# Mutating an antibody Fv against cerato-platanin

Target, cerato-platanin from Ceratocystis fimbriata f. sp. platani: VSISYDPIYAADLSMGSVACSNGDHGLMAQYPTLGEVPGFPNVGGIPDIAGWDSPSCGTCWKVTIPNGNSIFIRGVDSGRGGFNVNPTAFTKLVGSTEAGRVDNVNYVQVDLSNCINGAN

Starting Fv: VH: QVQLVQSGAEVKKPGASVKVSCKASGYTFTDTTMHWVRQAPGQGLEWMGRIIVSTGATKYAPRLQDRVTMTRDTSTSTVYMELSSLRSEDTAVYYCARQLYGYYPGDFAIDYWGQGTTVTVSS VL: DVVMTQSPLSLPVTLGQPASISCKSSQSLQGRYAPGLLNWFQQRPGQSPRRLIYKASNRDSGVPDRFSGSGSGTDFTLKISRVEAEDVGVYYCMQEFRAPNTFGQGTRLEIK

Predicted complex (target, then binder):
Amino acid sequence: VSISYDPIYAADLSMGSVACSNGDHGLMAQYPTLGEVPGFPNVGGIPDIAGWDSPSCGTCWKVTIPNGNSIFIRGVDSGRGGFNVNPTAFTKLVGSTEAGRVDNVNYVQVDLSNCINGAN
Amino acid sequence: QVQLVQSGAEVKKPGASVKVSCKASGYTFTDTTMHWVRQAPGQGLEWMGRIIVSTGATKYAPRLQDRVTMTRDTSTSTVYMELSSLRSEDTAVYYCARQLYGYYPGDFAIDYWGQGTTVTVSS
Amino acid sequence: DVVMTQSPLSLPVTLGQPASISCKSSQSLQGRYAPGLLNWFQQRPGQSPRRLIYKASNRDSGVPDRFSGSGSGTDFTLKISRVEAEDVGVYYCMQEFRAPNTFGQGTRLEIK
């Protein structure tokens, strides 16, 4: 899969605008804005979230690019077959936003503590 | 059925504080977020802030955040809004408004409002 | 803050005729799964606001089907197909896309 970034994933974004909004698996009742999600700014769309109220909402993923760099991303939205993350998280992983996207990304689900504690 | 009953009208002098209550009934209080919105005479609606009832976590409008405090008491199903250092421009009707998180996609907007509490600030 | 601009601010309408209210935002309200987090409220004289439309086009329970909402991005419209006497009041749009929530200035609907 690939990873890209989207400025829409800013701290002031309502959780109502992403797949993990209301519903049984949504995050909005606990975290009304994206900036309130534990793990911000390392958040975005992930492949395992297909749409609204996905059971994969809030899950943590280790994402590794071909050069070996990795980051923990907490899923809050559909990635439409890939990762689409906050620009700060993308820059942390890739070094800049100039590439726009990186292909051939490896990913594995990991324990949530990696996203919450790893954001420090 | 669903009711949001607010405390009565208040008359205050500049520099005082006011605390408005909003008592909820007819639904599960802790599953909601409560917003406060005010309306000056002849004017539109101004969002003041909100409180997540289950945790007590708050967020306030930036221009009011130095003067507004929102709290809740889950044992009485009541939220409170306190506005300090009152000025004449704080004269308004103050509304509590419920945000309920529904089970349909996108069904999470404010859906029910209290009757309003008139606060008059006069010198 | 997202600025919401309503037009017209005053809307005199003959009974039985259509009415249309515009709401424009200073930035797009369109997200991936809840585009147009834009709500419409009705405030009848002397009453609290009442929700009419949520998520740009979804009518709330108990709202007559003569009310409809449309639009996306920055441009949203509330329409009343045939105005009735009970529709007198002020109509507000409100965005919930970015904190803090913000309202339009209101549109006062009157029967002429």

Binder residues are marked HC (heavy chain) or LC (light chain), and unmarked residues are the target's. Numbering is sequential along each chain, without an antibody scheme.

The site is mostly loops. The light chain covers Ile8, Asp12 to Ala19 and the region around Ser78. HC CDR3 meets Asn22, Met28 and Trp52, while HC CDR2 reaches Pro32 and Glu36. All structures and binding outcomes are predictions, with no experimental data behind them. Each candidate mutates the template, the best design so far.

## Candidate 1

HC P105L, LC Y33W and LC E96N replace, respectively, a proline against Trp52, a tyrosine hydrogen-bonded to Ala50 and Ser78, and a glutamate whose backbone bonds to Ser14. Modelling suggests they may render the binder less potent than the template. The leucine keeps Trp52 and the tryptophan bonds to Asp77, but those three original hydrogen bonds disappear, possibly explaining the drop.

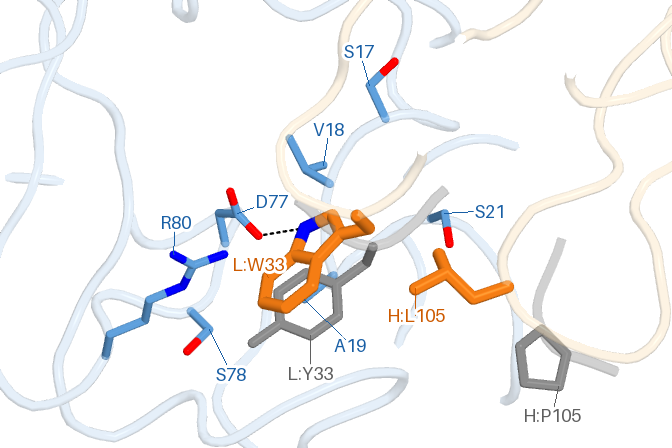
LC Y33W and HC P105L, with old side chains gray, new ones orange and target residues, including Val18, Asp77 and Ser78, blue. The close-ups each come from a single predicted structure, whose polar contacts are dashed; a bond that most other predictions lack is treated as absent in the text.

## Candidate 2

HC I52M and HC P105Q alter contacts with Pro32 and Trp52, and LC R98L replaces Asp12's salt-bridge partner. With these engineered in, the target is predicted to find the binder a far looser partner. Packing largely survives, but leucine can neither pair with Asp12 nor bond to the Ile8 backbone, the likeliest cost among the three.

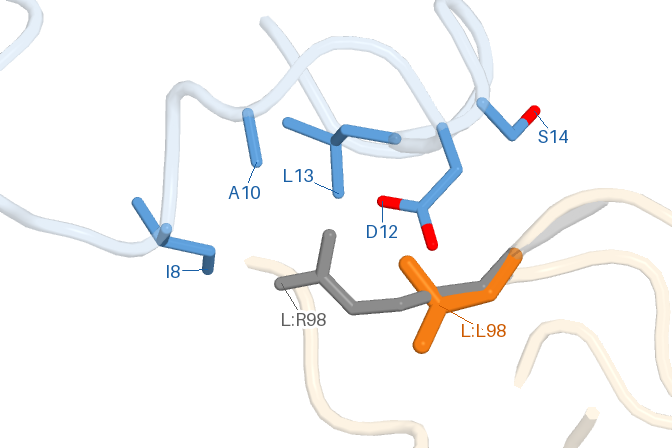
LC R98L beside Ile8, Asp12 and Leu13.

## Candidate 3

HC I52T changes a Pro32 contact, HC F108Q a ring against Gly16, Asn22 and Met28, and LC G31S a glycine grazing Ile8 and Ser17. Following these mutations, the complex shows essentially unchanged predicted binding. The threonine loosens from Pro32, the serine meets Ser17, and the glutamine hydrogen-bonds to Gly16 and Asn22, perhaps compensating for the ring.

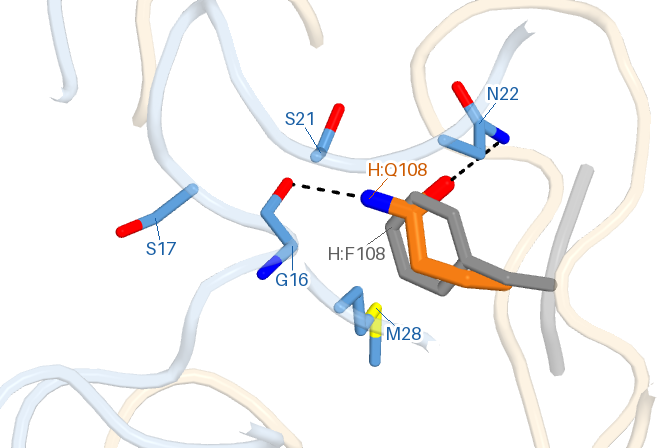
HC F108Q among Gly16, Asn22 and Met28.

## Candidate 4

LC Y33M removes the ring lying against Val18, Ala19, Gly51, Asp77 and Ser78. The mutant is computed to be a comparable hit to the template. Methionine keeps only Val18 and Ala19, suggesting that the tyrosine's hydrogen bonds are dispensable.

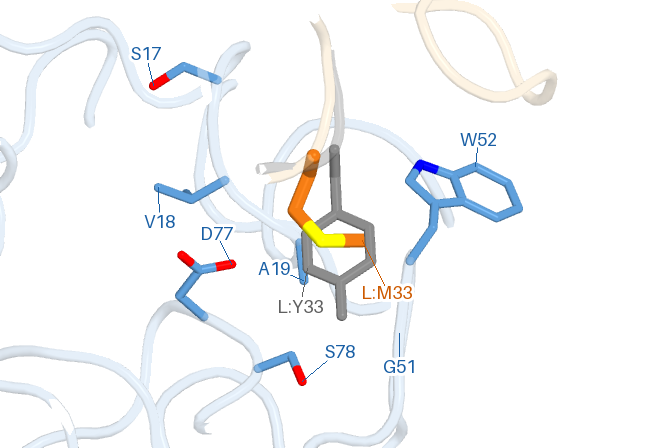
LC Y33M near Val18, Ala19 and Ser78.

## Candidate 5

Consider HC Y101L, against Met28 and Ala29, with HC Y104D and LC A99L, where the backbones bond to Asn22 and Asp12. Together they tend to leave predicted binding alone. Those contacts persist and LC Leu99 reaches Thr33, but losses elsewhere, including HC Phe108 against Asn22, may offset this.

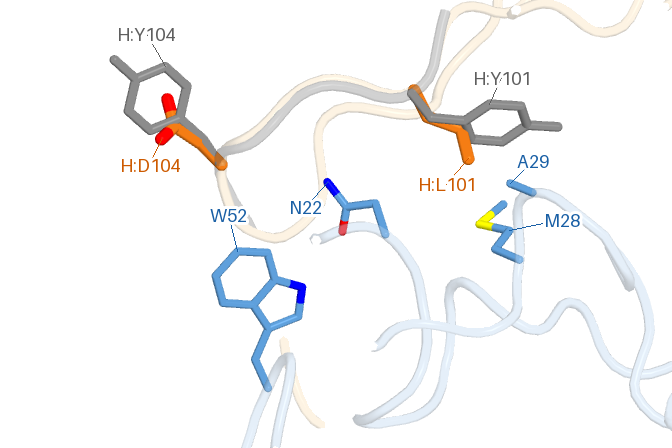
HC Y101L and HC Y104D near Asn22, Met28 and Ala29.

## Candidate 6

HC F108W enlarges the ring resting on Gly16, Asn22 and Met28. By prediction, it may render the binder less potent than the template. Tryptophan touches the same residues, but LC Tyr33 loses Asp77 and Ser78, so the bulk may disturb the neighbouring fit.

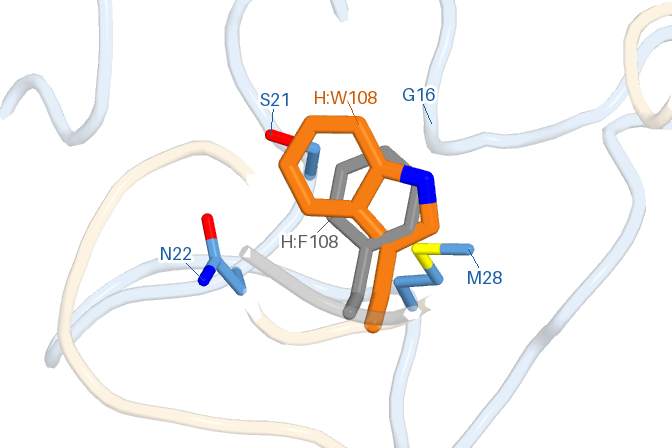
HC F108W against Gly16, Asn22 and Met28.

## Candidate 7

HC Y101L and LC A99L return, now with HC Y103K, at a tyrosine skimming Asn22, Asp24 and Trp52. If these are introduced, the target is expected to find a slightly tighter partner, and this becomes the template. HC Leu101 adds Asn22 and LC Leu99 adds Thr33, while the lysine makes little contact. The edge over candidate 5 could reflect adding lysine or omitting aspartate near acidic Asp24.

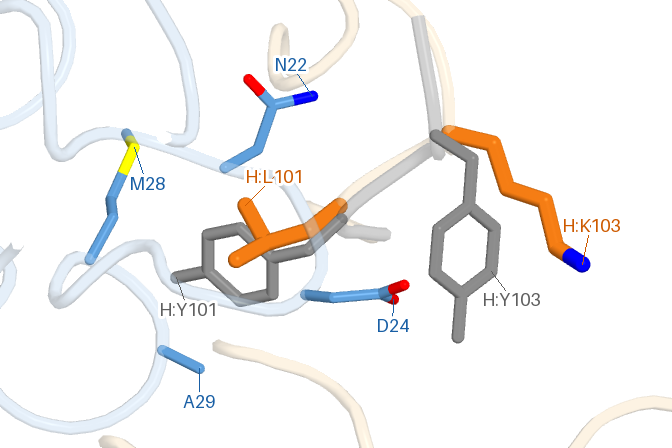
HC Y101L and HC Y103K near Asn22, Asp24 and Met28.

## Candidate 8

HC I52Y, HC K59H and HC Y104W put new rings at positions contacting Pro32, Glu36 and Asn22, respectively. Afterwards, the modelled complex shows greatly impaired binding. The tyrosine bonds to the Met28 backbone and the histidine to Glu36, but HC Arg50 loses Pro32 and its Glu36 salt bridge. The rings may crowd out that charge pair.

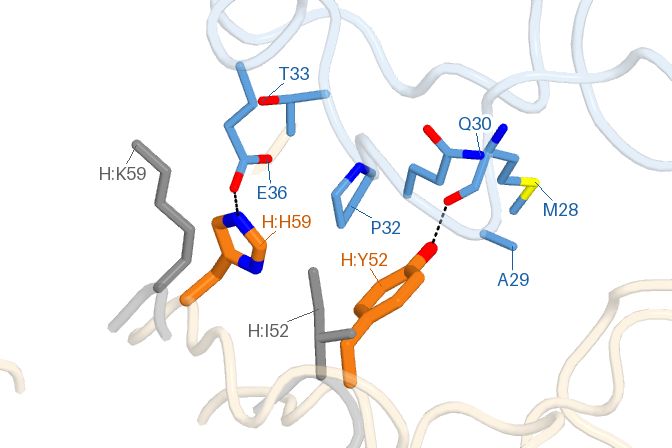
HC I52Y and HC K59H around Met28, Pro32 and Glu36.

## Candidate 9

HC F108Y adds a hydroxyl near Gly16, LC L37T shortens a contact with Gly16 and Ser17, and LC F97H changes the ring on Ile8, Leu13 and Ser17. This binder is a weaker predicted hit than the template. Hydrogen bonds form to Gly16 and Ser17, but the threonine hardly reaches either, and LC Tyr33 leaves Val18 and Ala19. Polar gains apparently fail to repay lost packing.

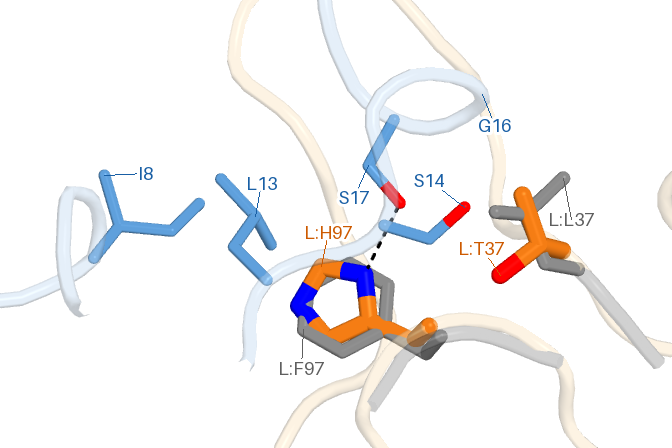
LC F97H and LC L37T near Ile8, Leu13 and Ser17.

## Candidate 10

Consider HC T33M, at a CDR1 position with no stable target contact. It tends to improve predicted binding and joins the template. The longer, flexible methionine reaches Pro32, and covering that nonpolar ring probably explains the gain.

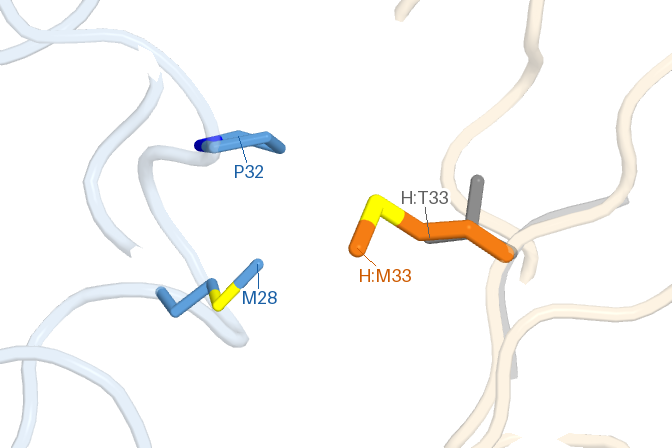
HC T33M beside Met28 and Pro32.

## Candidate 11

HC Q99K, HC P105W and HC F108Y alter a faint Met28 contact, the proline on Trp52 and the ring over Gly16, Asn22 and Met28. Calculation suggests they may render the binder far less potent than the template. Neither lysine nor tryptophan holds a contact, the tyrosine bonds to the Pro32 backbone, and HC Leu101 trades Met28 and Ala29 for Pro32. HC CDR3 appears displaced.

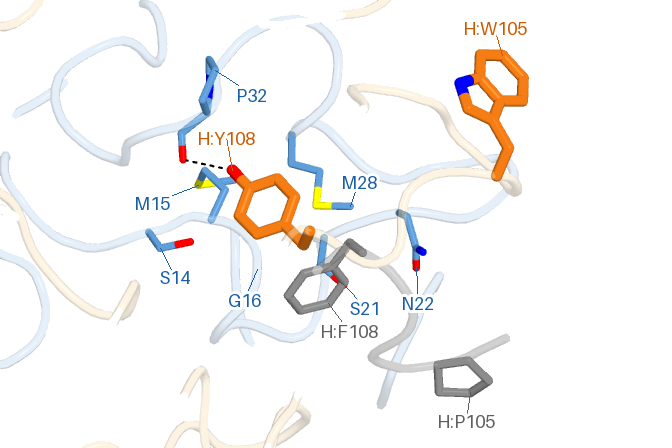
HC F108Y and HC P105W with Gly16, Met28 and Pro32.

## Candidate 12

HC T55S and HC A57R change CDR2 residues lacking steady contacts, and HC P105S replaces the proline on Trp52. With these built in, the target is predicted to find a slightly tighter partner, and all three enter the template. HC Arg57 forms a salt bridge with Glu36 and bonds to the Gln30 backbone, while HC Ser55 stays unengaged. The backbones of HC Ser105 and HC Lys103 bond to Asn22, so either loop could supply the gain.

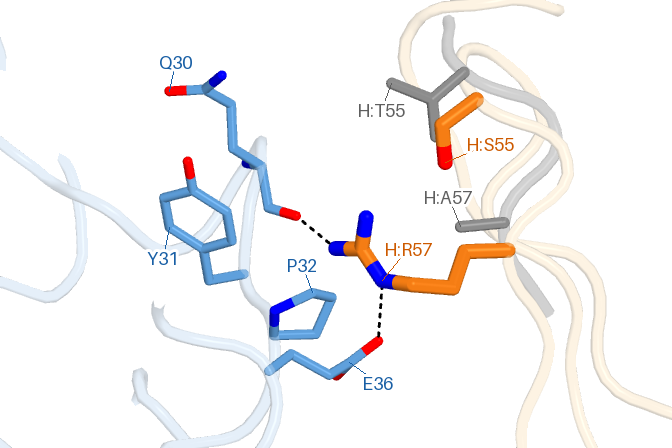
HC A57R and HC T55S near Gln30 and Glu36.

## Candidate 13

HC R57V removes that new salt bridge, HC G102L replaces a glycine bonded to Asn22, and LC Y33F trims the tyrosine on Val18 and Ala19. Following these mutations, computed binding is about unchanged. Valine scarcely reaches Glu36, but leucine keeps the backbone bond and phenylalanine the packing, which may suffice.

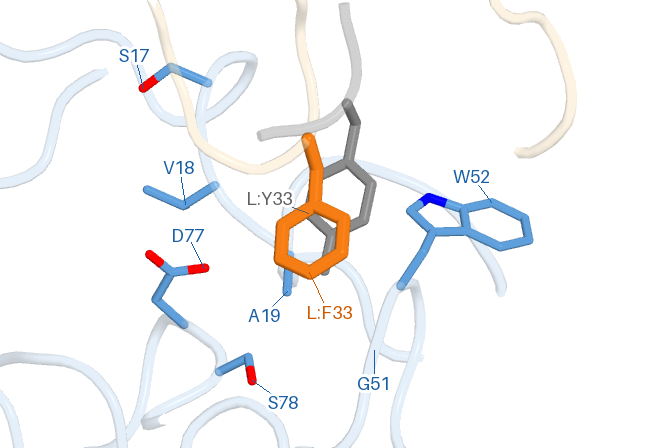
LC Y33F beside Val18, Ala19 and Gly51.

## Candidate 14

HC I52M and HC R57Q change partners of Pro32 and Glu36, and LC Q30M a residue brushing Ile8. The result is a comparable hit to the template in the model. Both methionines mirror their predecessors' contacts, and glutamine's hydrogen bond to Glu36 may stand in for the salt bridge.

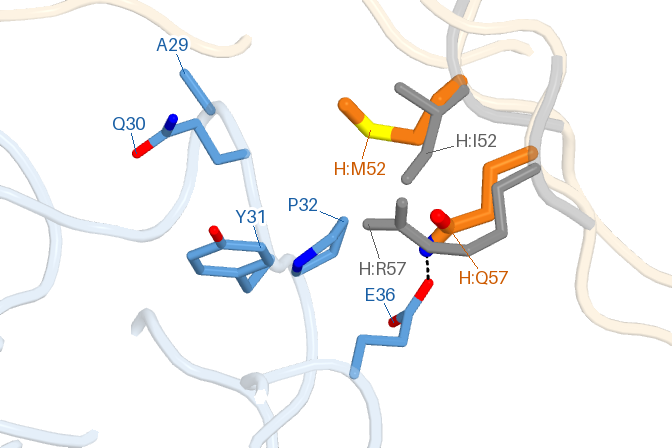
HC R57Q and HC I52M near Pro32 and Glu36.

## Candidate 15

Consider HC V53A, at a position without lasting contact, alongside HC R57V and HC G102L, facing Glu36 and Asn22. The set tends to leave predicted binding alone. Alanine stays unengaged, the Asn22 bond survives and the Glu36 contact fades, again suggesting that HC Arg57 is optional.

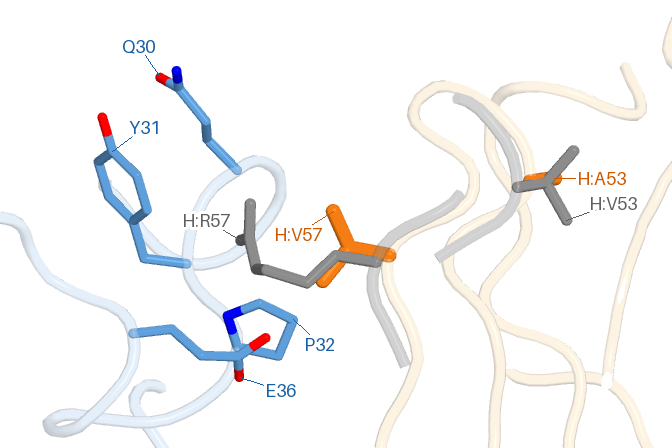
HC R57V and HC V53A with Gln30 and Glu36.

## Candidate 16

HC I52T shrinks a Pro32 contact, HC G102L revisits the Asn22 partner, and LC E96D shortens a residue now only grazing Ser14. They may leave the binder about as potent as the template, by prediction. Threonine makes only faint contact and the other two behave as before, so HC position 52 seems to tolerate shrinking.

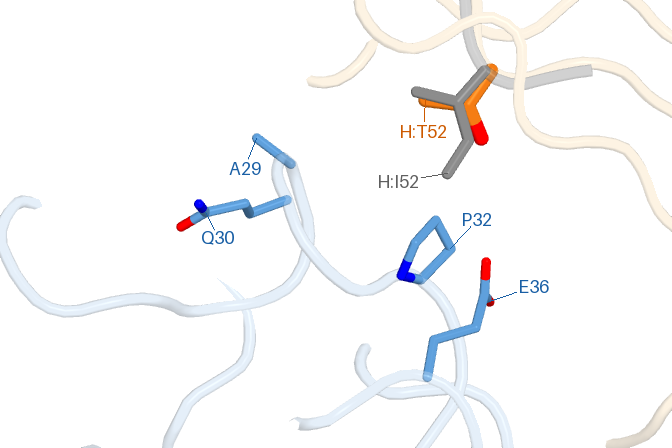
HC I52T near Ala29 and Pro32.

## Candidate 17

HC Y104L replaces a ring on Gly23 and Asp24, LC Y33K the ring on Val18 and Ala19, and LC L99R the leucine on Thr33. If these go in, the target is expected to find a much looser partner. Arginine preserves its position's contacts, but leucine loses Gly23 and Asp24, and lysine abandons the hydrophobic patch for bonds to Ala50 and Ser78. Either lost ring could be responsible.

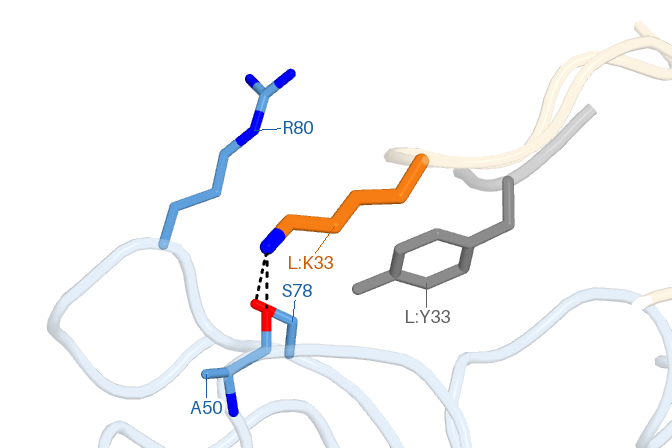
LC Y33K near Ala50, Ser78 and Arg80, with the old binder laid onto the new pose.

## Candidate 18

HC R57A strips the side chain reaching Gln30 and Glu36, HC G102L recurs at Asn22, and LC A34S changes a residue without stable contact. This binder is a comparable predicted hit to the template. Alanine disengages, leucine keeps the backbone bond, and serine meets Ser17, perhaps offsetting a small loss.

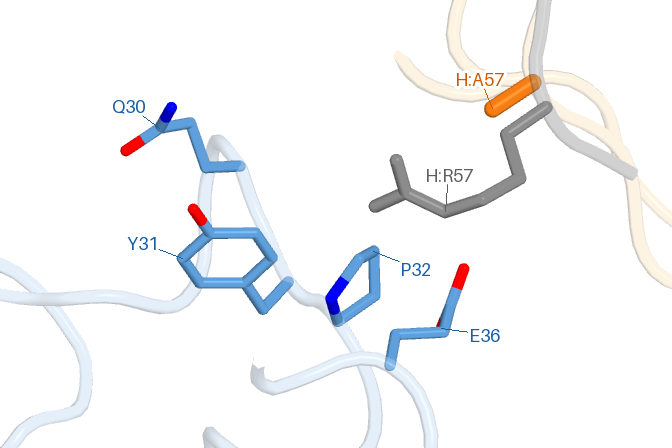
HC R57A with Gln30, Pro32 and Glu36.

## What the predictions favor

Candidate 12 is the best design overall: VH: QVQLVQSGAEVKKPGASVKVSCKASGYTFTDTMMHWVRQAPGQGLEWMGRIIVSSGRTKYAPRLQDRVTMTRDTSTSTVYMELSSLRSEDTAVYYCARQLLGKYSGDFAIDYWGQGTTVTVSS VL: DVVMTQSPLSLPVTLGQPASISCKSSQSLQGRYAPGLLNWFQQRPGQSPRRLIYKASNRDSGVPDRFSGSGSGTDFTLKISRVEAEDVGVYYCMQEFRLPNTFGQGTRLEIK

It carries HC T33M, T55S, A57R, Y101L, Y103K and P105S, plus LC A99L. Its predicted binding is far better than the starting Fv's, and its interface is modelled with confidence.

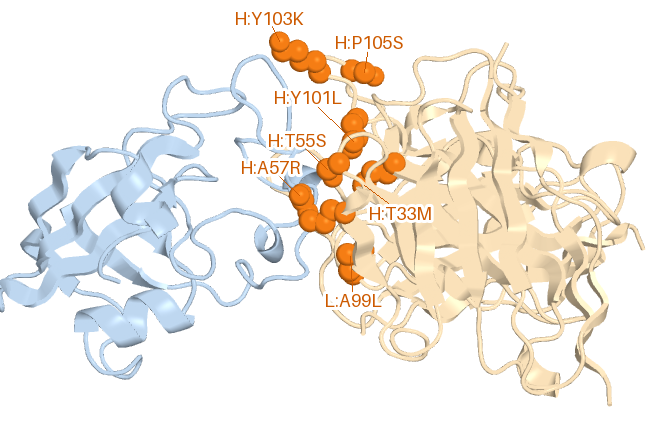
The final complex, target pale blue and binder pale orange, with side chains that differ from the start as orange spheres.

On the heavy chain, the predictions favor nonpolar reach to Pro32: HC Met33 is the only gain isolated by a single mutation. They also favor HC Arg50 paired with Glu36, and a CDR3 whose backbone bonds to Asn22 while HC Lys103 and HC Tyr104 engage Asp24. HC Arg57 appears replaceable.

On the light chain, they favor hydrophobic cover for Val18 and Ala19 from LC position 33, where tyrosine, phenylalanine or methionine serves. LC Leu37 and LC Phe97 supply nonpolar packing around Ser17, and LC Arg98 supplies the charge for Asp12.

Tryptophan at HC position 108 is disfavored on its own. Combined mutations also caution against tyrosine there, large rings at HC positions 52 and 105, lysine at LC position 33, and trading established packing or the salt bridges of HC Arg50 and LC Arg98 for other contacts.